How can a small helical protein grip a surface where hydrophobic side chains lie among charged ones and exposed backbone groups? That is the problem posed by the strands and loops of this target, a MaoC-like domain-containing protein from Pseudomonadota. All structures and binding outcomes here are computed, not measured.

The target sequence is: MVHDPVFFDDLSVGDTFDSISKTITETEIIEFGWKYDPQPFHISKPDALASNFGGLIASGFMTAAISFRLLCQSNGFQMTSLGSYGLDELRWLKPVKPDDTLRVSMEIKDLRRSKSRPESGIASCYFKTINQKSEIVMTMKSAWILKCRI

The starting minibinder, 74 residues forming two helices and a tail, is: MTPAEKARQKRRAARLYEYLAQQTAGVKLLEKGPGAKDKRAINKRIDRLIAQYNKVLDKMIEDGDDVTDFLAGA

Binder residues are spelled out, while target residues take three-letter names. Each round alters the baseline, the best design so far, which stays the same unless replacements are carried forward.

## Round 1

Threonine 24 rests on target Ile130 and Ser134, lysine 39 bonds with Thr16 and Asp18, and isoleucine 46 lies against Lys128. Would changing threonine 24 to tryptophan, lysine 39 to glutamine and isoleucine 46 to valine outcompete the baseline?

No, it is predicted to lose, with no reliable binding position. Tryptophan's bulk or the loss of lysine's salt bridge could be responsible.

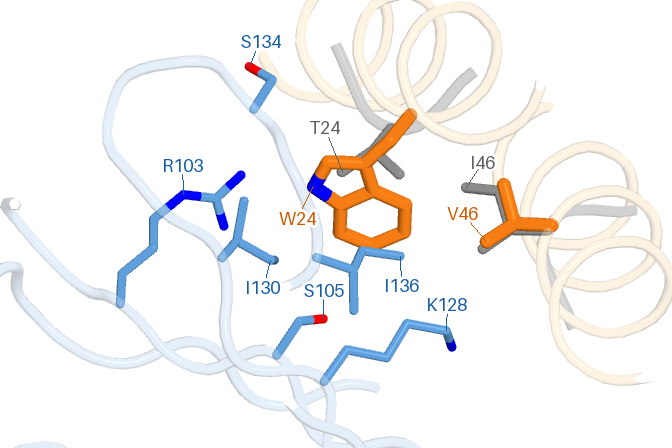
Threonine 24 to tryptophan and isoleucine 46 to valine near Lys128, Ile130 and Ser134, with old side chains gray, new ones orange and target residues blue. In every panel, a dashed line is a polar contact in that particular model; a bond that most other predictions lack is treated as absent in the text.

## Round 2

Alanine 25 grazes target Ser134, and tyrosine 53, on the second helix, covers Leu93. How does changing alanine 25 to histidine and tyrosine 53 to isoleucine fare?

It fares far worse in the prediction, and its placement is uncertain. Branched isoleucine may cover Leu93 less well than a ring, or histidine may crowd the first helix's contact.

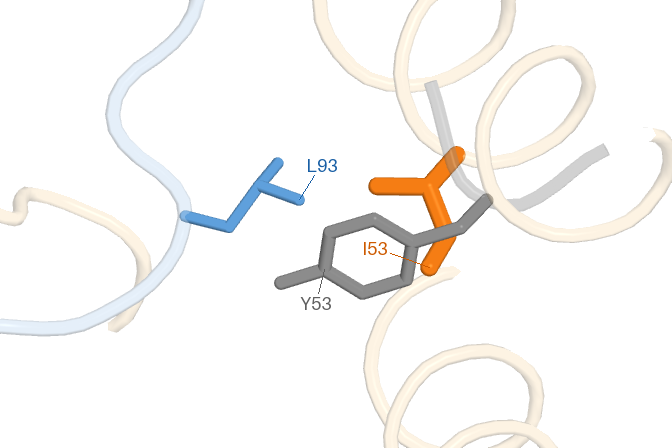
Tyrosine 53 to isoleucine beside target Leu93.

## Round 3

Leucine 20 touches target Ile136, and isoleucine 46 touches Lys128. Should leucine 20 to isoleucine with isoleucine 46 to glutamate count as a gain of binding?

No, predicted binding falls, and no clear arrangement emerges. Glutamate could pair with lysine, but this spot may call for nonpolar contact with Lys128's hydrocarbon stem.

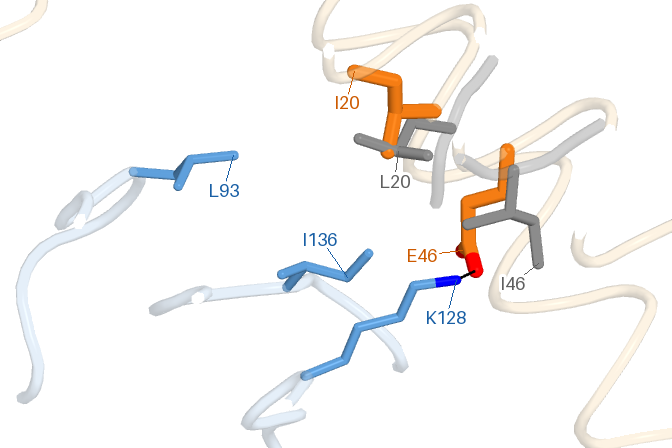
Isoleucine 46 to glutamate and leucine 20 to isoleucine, with target Leu93, Lys128 and Ile136.

## Round 4

Leucine 20 and threonine 24 meet the target's Ile130, Ser134 and Ile136 patch, while asparagine 54 meets Arg91. Would leucine 20 to methionine, threonine 24 to phenylalanine and asparagine 54 to glutamate help or hurt?

They are expected to hurt badly, leaving the contacts unresolved. As in round 1, an aromatic ring may be too large for position 24.

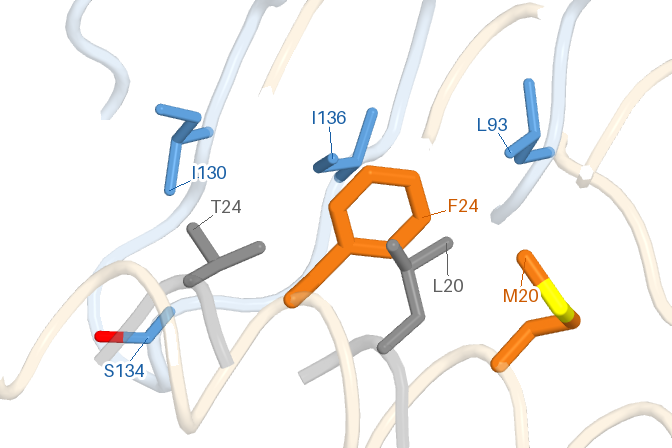
Threonine 24 to phenylalanine and leucine 20 to methionine, overlaid on the baseline pose near target Ile130 and Ile136.

## Round 5

Arginine 48 has no lasting target contact, and tyrosine 53 sits on Leu93. Would a variant changing arginine 48 to glutamate and tyrosine 53 to phenylalanine outcompete the baseline?

Yes, by a wide predicted margin, and both replacements are carried forward. Phenylalanine stays on Leu93, leucine 20 joins it, and valine 27 reaches Ile130 and Ser134, while tyrosine 17 loses its packing. Removing the hydroxyl may suit this nonpolar spot, though the charge reversal could contribute indirectly.

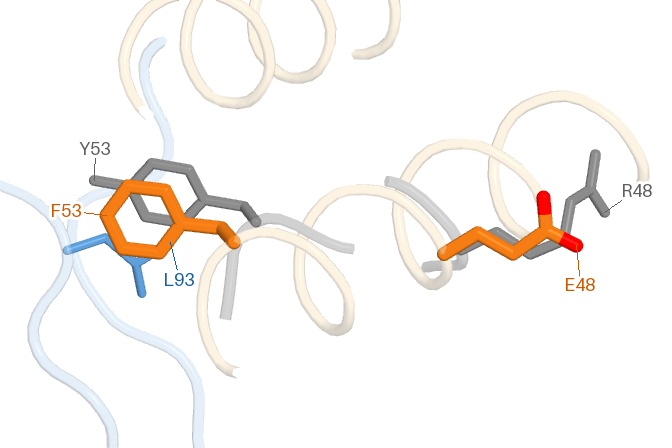
Tyrosine 53 to phenylalanine and arginine 48 to glutamate, with target Leu93.

## Round 6

Leucine 20 contacts target Leu93, lysine 28 contacts Ser134, and the tail's threonine 68 contacts Asn52. How do leucine 20 to glutamine, lysine 28 to glutamate and threonine 68 to serine fare together?

The computed result is about even. Glutamine hydrogen-bonds to Leu93's backbone and touches Lys94, and serine forms a backbone hydrogen bond with Asn52. These gains may be offset because glutamate only skims Lys133 and Ser134, and asparagine 54 loses its hydrogen bond to Arg91.

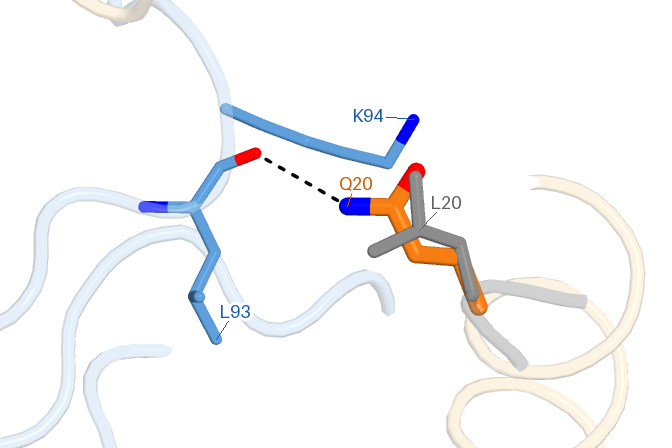
Leucine 20 to glutamine beside target Leu93 and Lys94.

## Round 7

Lysine 37 has no regular partner, while asparagine 54 hydrogen-bonds to target Arg91. Is lysine 37 to alanine with asparagine 54 to leucine a gain-of-binding variant?

No, it loses predicted binding. Leucine touches Arg91 and Leu93, but the binder shifts: tyrosine 17 regains its packing as leucine 20 and valine 27 lose contacts gained in round 5. The shift or the missing hydrogen bond may explain the loss.

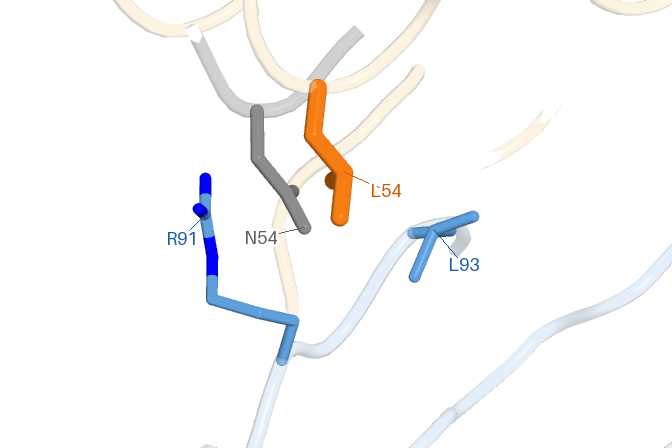
Asparagine 54 to leucine beside target Arg91 and Leu93.

## Round 8

In the tail, alanine 72 nestles against target Trp92 through Pro95, and alanine 74 against Phe61 and Trp92. Would alanine 72 to tyrosine and alanine 74 to valine help or hurt?

They hurt predicted binding severely, and the binder cannot be placed reliably. Spaces that fit a methyl group probably leave little room for more.

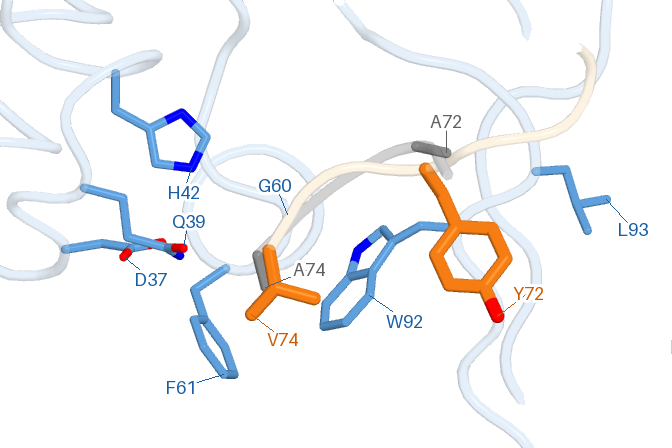
Alanine 74 to valine and alanine 72 to tyrosine near target Phe61, Trp92 and Leu93.

## Round 9

Lysine 39 hydrogen-bonds to target Thr16, and alanine 72 lies along the Trp92 stretch. Would changing lysine 39 to tyrosine and alanine 72 to leucine beat the baseline?

No, it is predicted to lose heavily, without a dependable pose. Crowding at position 72 is again plausible, although losing the lysine may also matter.

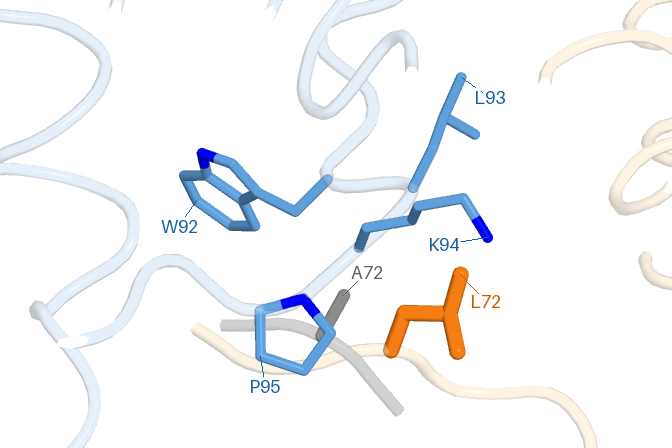
Alanine 72 to leucine beside target Trp92, Leu93, Lys94 and Pro95.

## Round 10

Leucine 20 rests on target Leu93, while leucine 57, on the second helix, only brushes Arg91. How does leucine 20 to glutamine with leucine 57 to arginine fare?

It is predicted to fare better, and both replacements enter the baseline. Glutamine bonds to Leu93's backbone and touches Lys94, and arginine bonds to Trp92's backbone. Satisfying these neighboring backbone groups seems to outweigh arginine's closeness to positive Arg91 and the loss of asparagine 54's hydrogen bond.

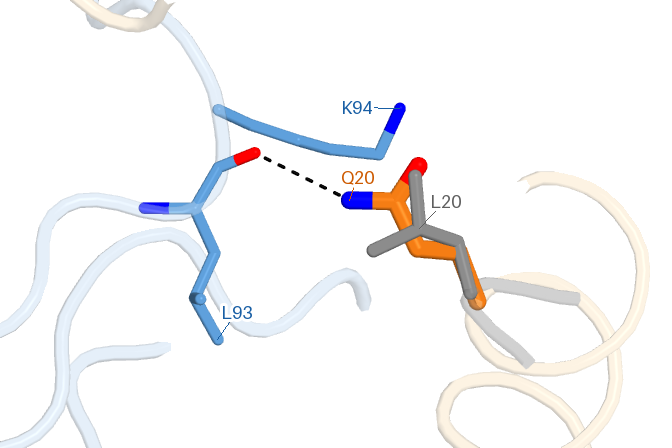
Leucine 20 to glutamine with target Leu93 and Lys94.

## Round 11

Glutamine 20 bonds to target Leu93's backbone, and glutamine 23 lightly touches Leu93 and Ile136. Should glutamine 20 to leucine with glutamine 23 to methionine be considered a gain?

No, modelled binding weakens. Leucine touches Lys94, methionine covers Leu93, and isoleucine 50 reaches Tyr126. The added packing apparently cannot repay the lost hydrogen bond, which leucine's side chain cannot make.

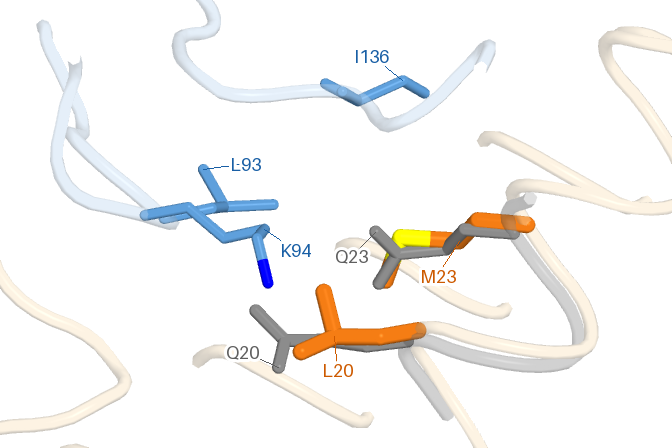
Glutamine 20 to leucine and glutamine 23 to methionine near target Leu93, Lys94 and Ile136.

## Round 12

Valine 27 fits against target Ile130, Ser134 and Ile136, while asparagine 43 skims Thr16, Glu107 and Lys128. Would valine 27 to glycine and asparagine 43 to tyrosine help or hurt?

They are computed to hurt greatly, leaving the interface in doubt. Glycine removes a hydrophobic contact and may loosen the helix, while tyrosine may not fit.

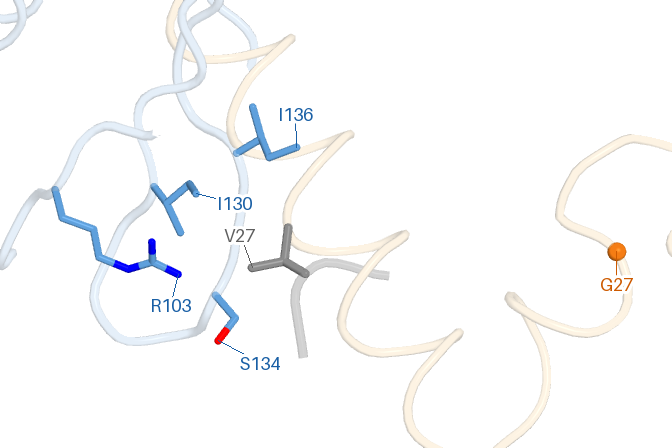
Valine 27 to glycine, overlaid on the baseline pose near target Ile130, Ser134 and Ile136.

## Round 13

Isoleucine 46 leans on target Lys128, and phenylalanine 53 on Leu93. Would a variant changing isoleucine 46 to glutamate and phenylalanine 53 to arginine outcompete the baseline?

No, it is expected to fall far behind, with no trustworthy pose. Both replacements put charge where nonpolar groups pack, and burying charge is probably costly here.

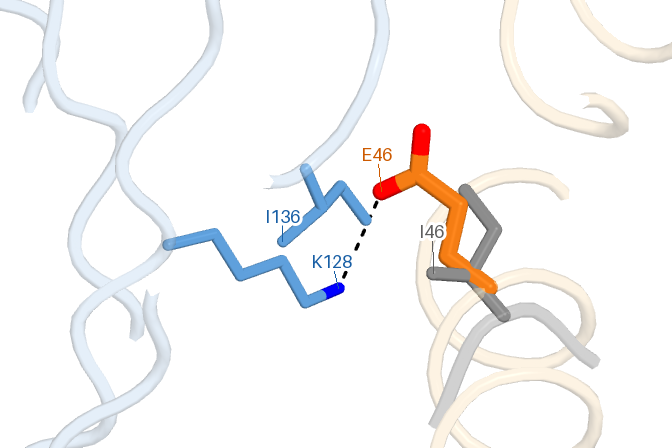
Isoleucine 46 to glutamate near target Lys128 and Ile136.

## Round 14

Glutamate 31 pairs with target Arg103 and bonds to Ser134. Aspartate 47 pairs with Lys109 and Lys128, close to negative Glu107. How do glutamate 31 to phenylalanine and aspartate 47 to tryptophan fare?

They roughly match the baseline in the prediction. Phenylalanine lies on Arg103 and Ile130, tryptophan spreads across Tyr126 through Lys128, Thr139 and Lys141, and asparagine 43 bonds to Lys128. Broader packing may just compensate for the lost salt bridges.

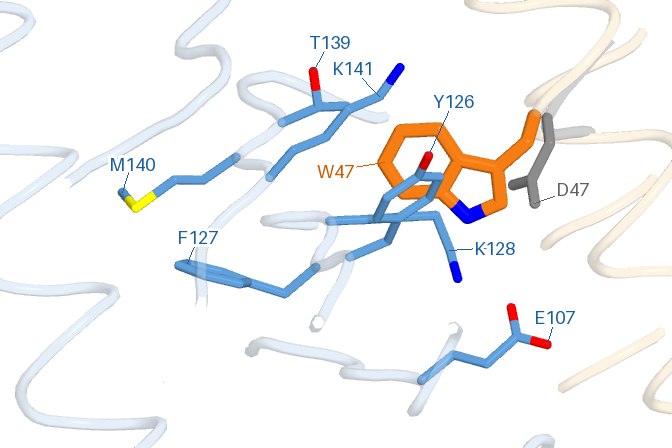
Aspartate 47 to tryptophan among target Tyr126, Lys128, Thr139 and Lys141.

## Round 15

Glutamine 20 bonds to target Leu93's backbone, asparagine 43 sits near Glu107, and glycine 73 grazes Phe53, Ile57 and Trp92. Do glutamine 20 to glutamate, asparagine 43 to aspartate and glycine 73 to asparagine bring a gain of binding?

No, predicted binding drops sharply, and the pose is uncertain. Possible causes are glutamate's inability to donate a side-chain hydrogen bond, repulsion between aspartate and Glu107, and crowding in the tail.

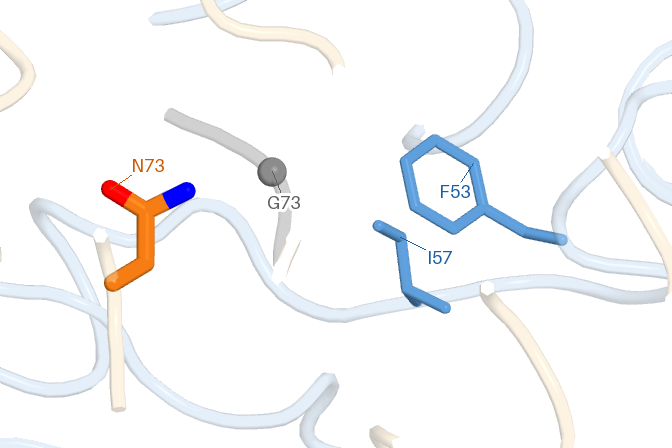
Glycine 73 to asparagine, overlaid on the baseline pose near target Phe53 and Ile57.

## Round 16

Glutamine 23 brushes target Leu93 and Ile136, lysine 28 rests on Ser134, and arginine 57 bonds to Trp92's backbone. Would glutamine 23 to asparagine, lysine 28 to threonine and arginine 57 to methionine help or hurt?

They are predicted to hurt a great deal. Asparagine meets Ile136, but threonine scarcely reaches Ser134, methionine only grazes Arg91, and glutamine 20 leaves Lys94. Losing arginine's hydrogen bond is a likely contributor.

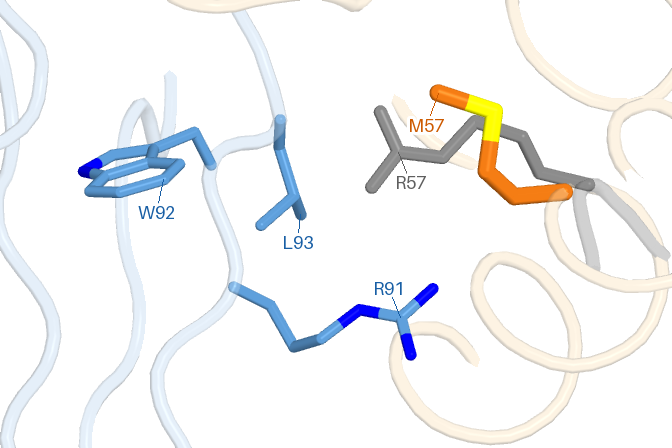
Arginine 57 to methionine beside target Arg91, Trp92 and Leu93.

## Round 17

Alanines 13 and 36 make no sustained contact, and asparagine 54 touches target Arg91. Would changing alanine 13 to serine, alanine 36 to arginine and asparagine 54 to leucine outcompete the baseline?

Yes, it is predicted to, and all three are kept. Arginine pairs with Asp15 and bonds to Val13's backbone, leucine rests on Arg91, and serine finds no partner. The new anchor may outweigh losing glutamine 20's contact with Lys94 and aspartate 58's salt bridge with Arg91. Unlike in round 7, asparagine 54 has no hydrogen bond left to lose.

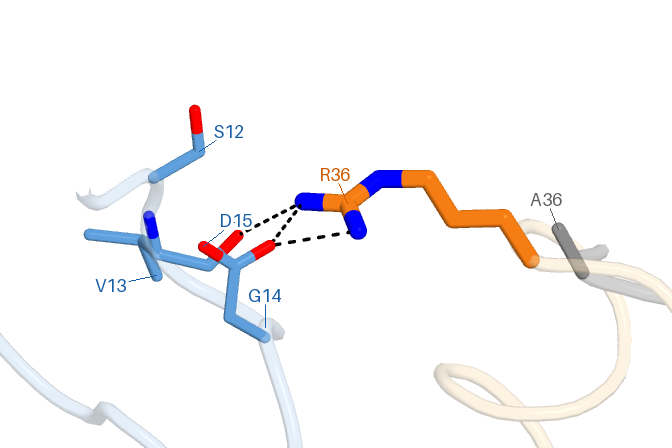
Alanine 36 to arginine beside target Ser12, Val13, Gly14 and Asp15.

## What the target wants

The best design comes from round 17. It has a confidently modelled interface and is predicted to bind far better than the start.

Its sequence is: MTPAEKARQKRRSARLYEYQAQQTAGVKLLEKGPGRKDKRAINKRIDELIAQFLKVRDKMIEDGDDVTDFLAGA

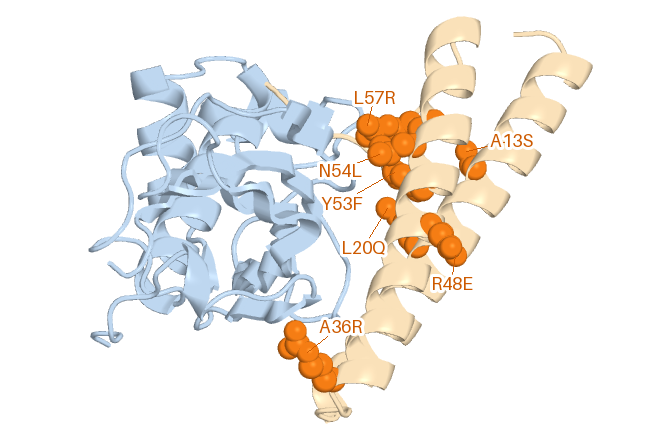
The final complex, with the target pale blue, the binder pale orange and side chains that differ from the start as orange spheres.

Because replacements always come in groups, each position's role is an inference. The predictions favor a nonpolar center: valine 27 on target Ile130 and Ile136, isoleucines 46 and 50 along Lys128, and phenylalanine 53 on Leu93. Around it, they favor long hydrogen-bond donors that reach the target's backbone, namely glutamine 20 at Leu93, arginine 57 at Trp92 and arginine 36 at Val13, where it also pairs with Asp15. Lysine 39 holds Thr16, while positions 31 and 47 appear to accept either acidic or aromatic side chains as a pair.

The predictions also favor small residues at position 24 and in the tail at 72 to 74. They argue against bulk at those sites, charge at 46 or 53, glycine at 27, and trading the donors at 20 and 57 for nonpolar side chains.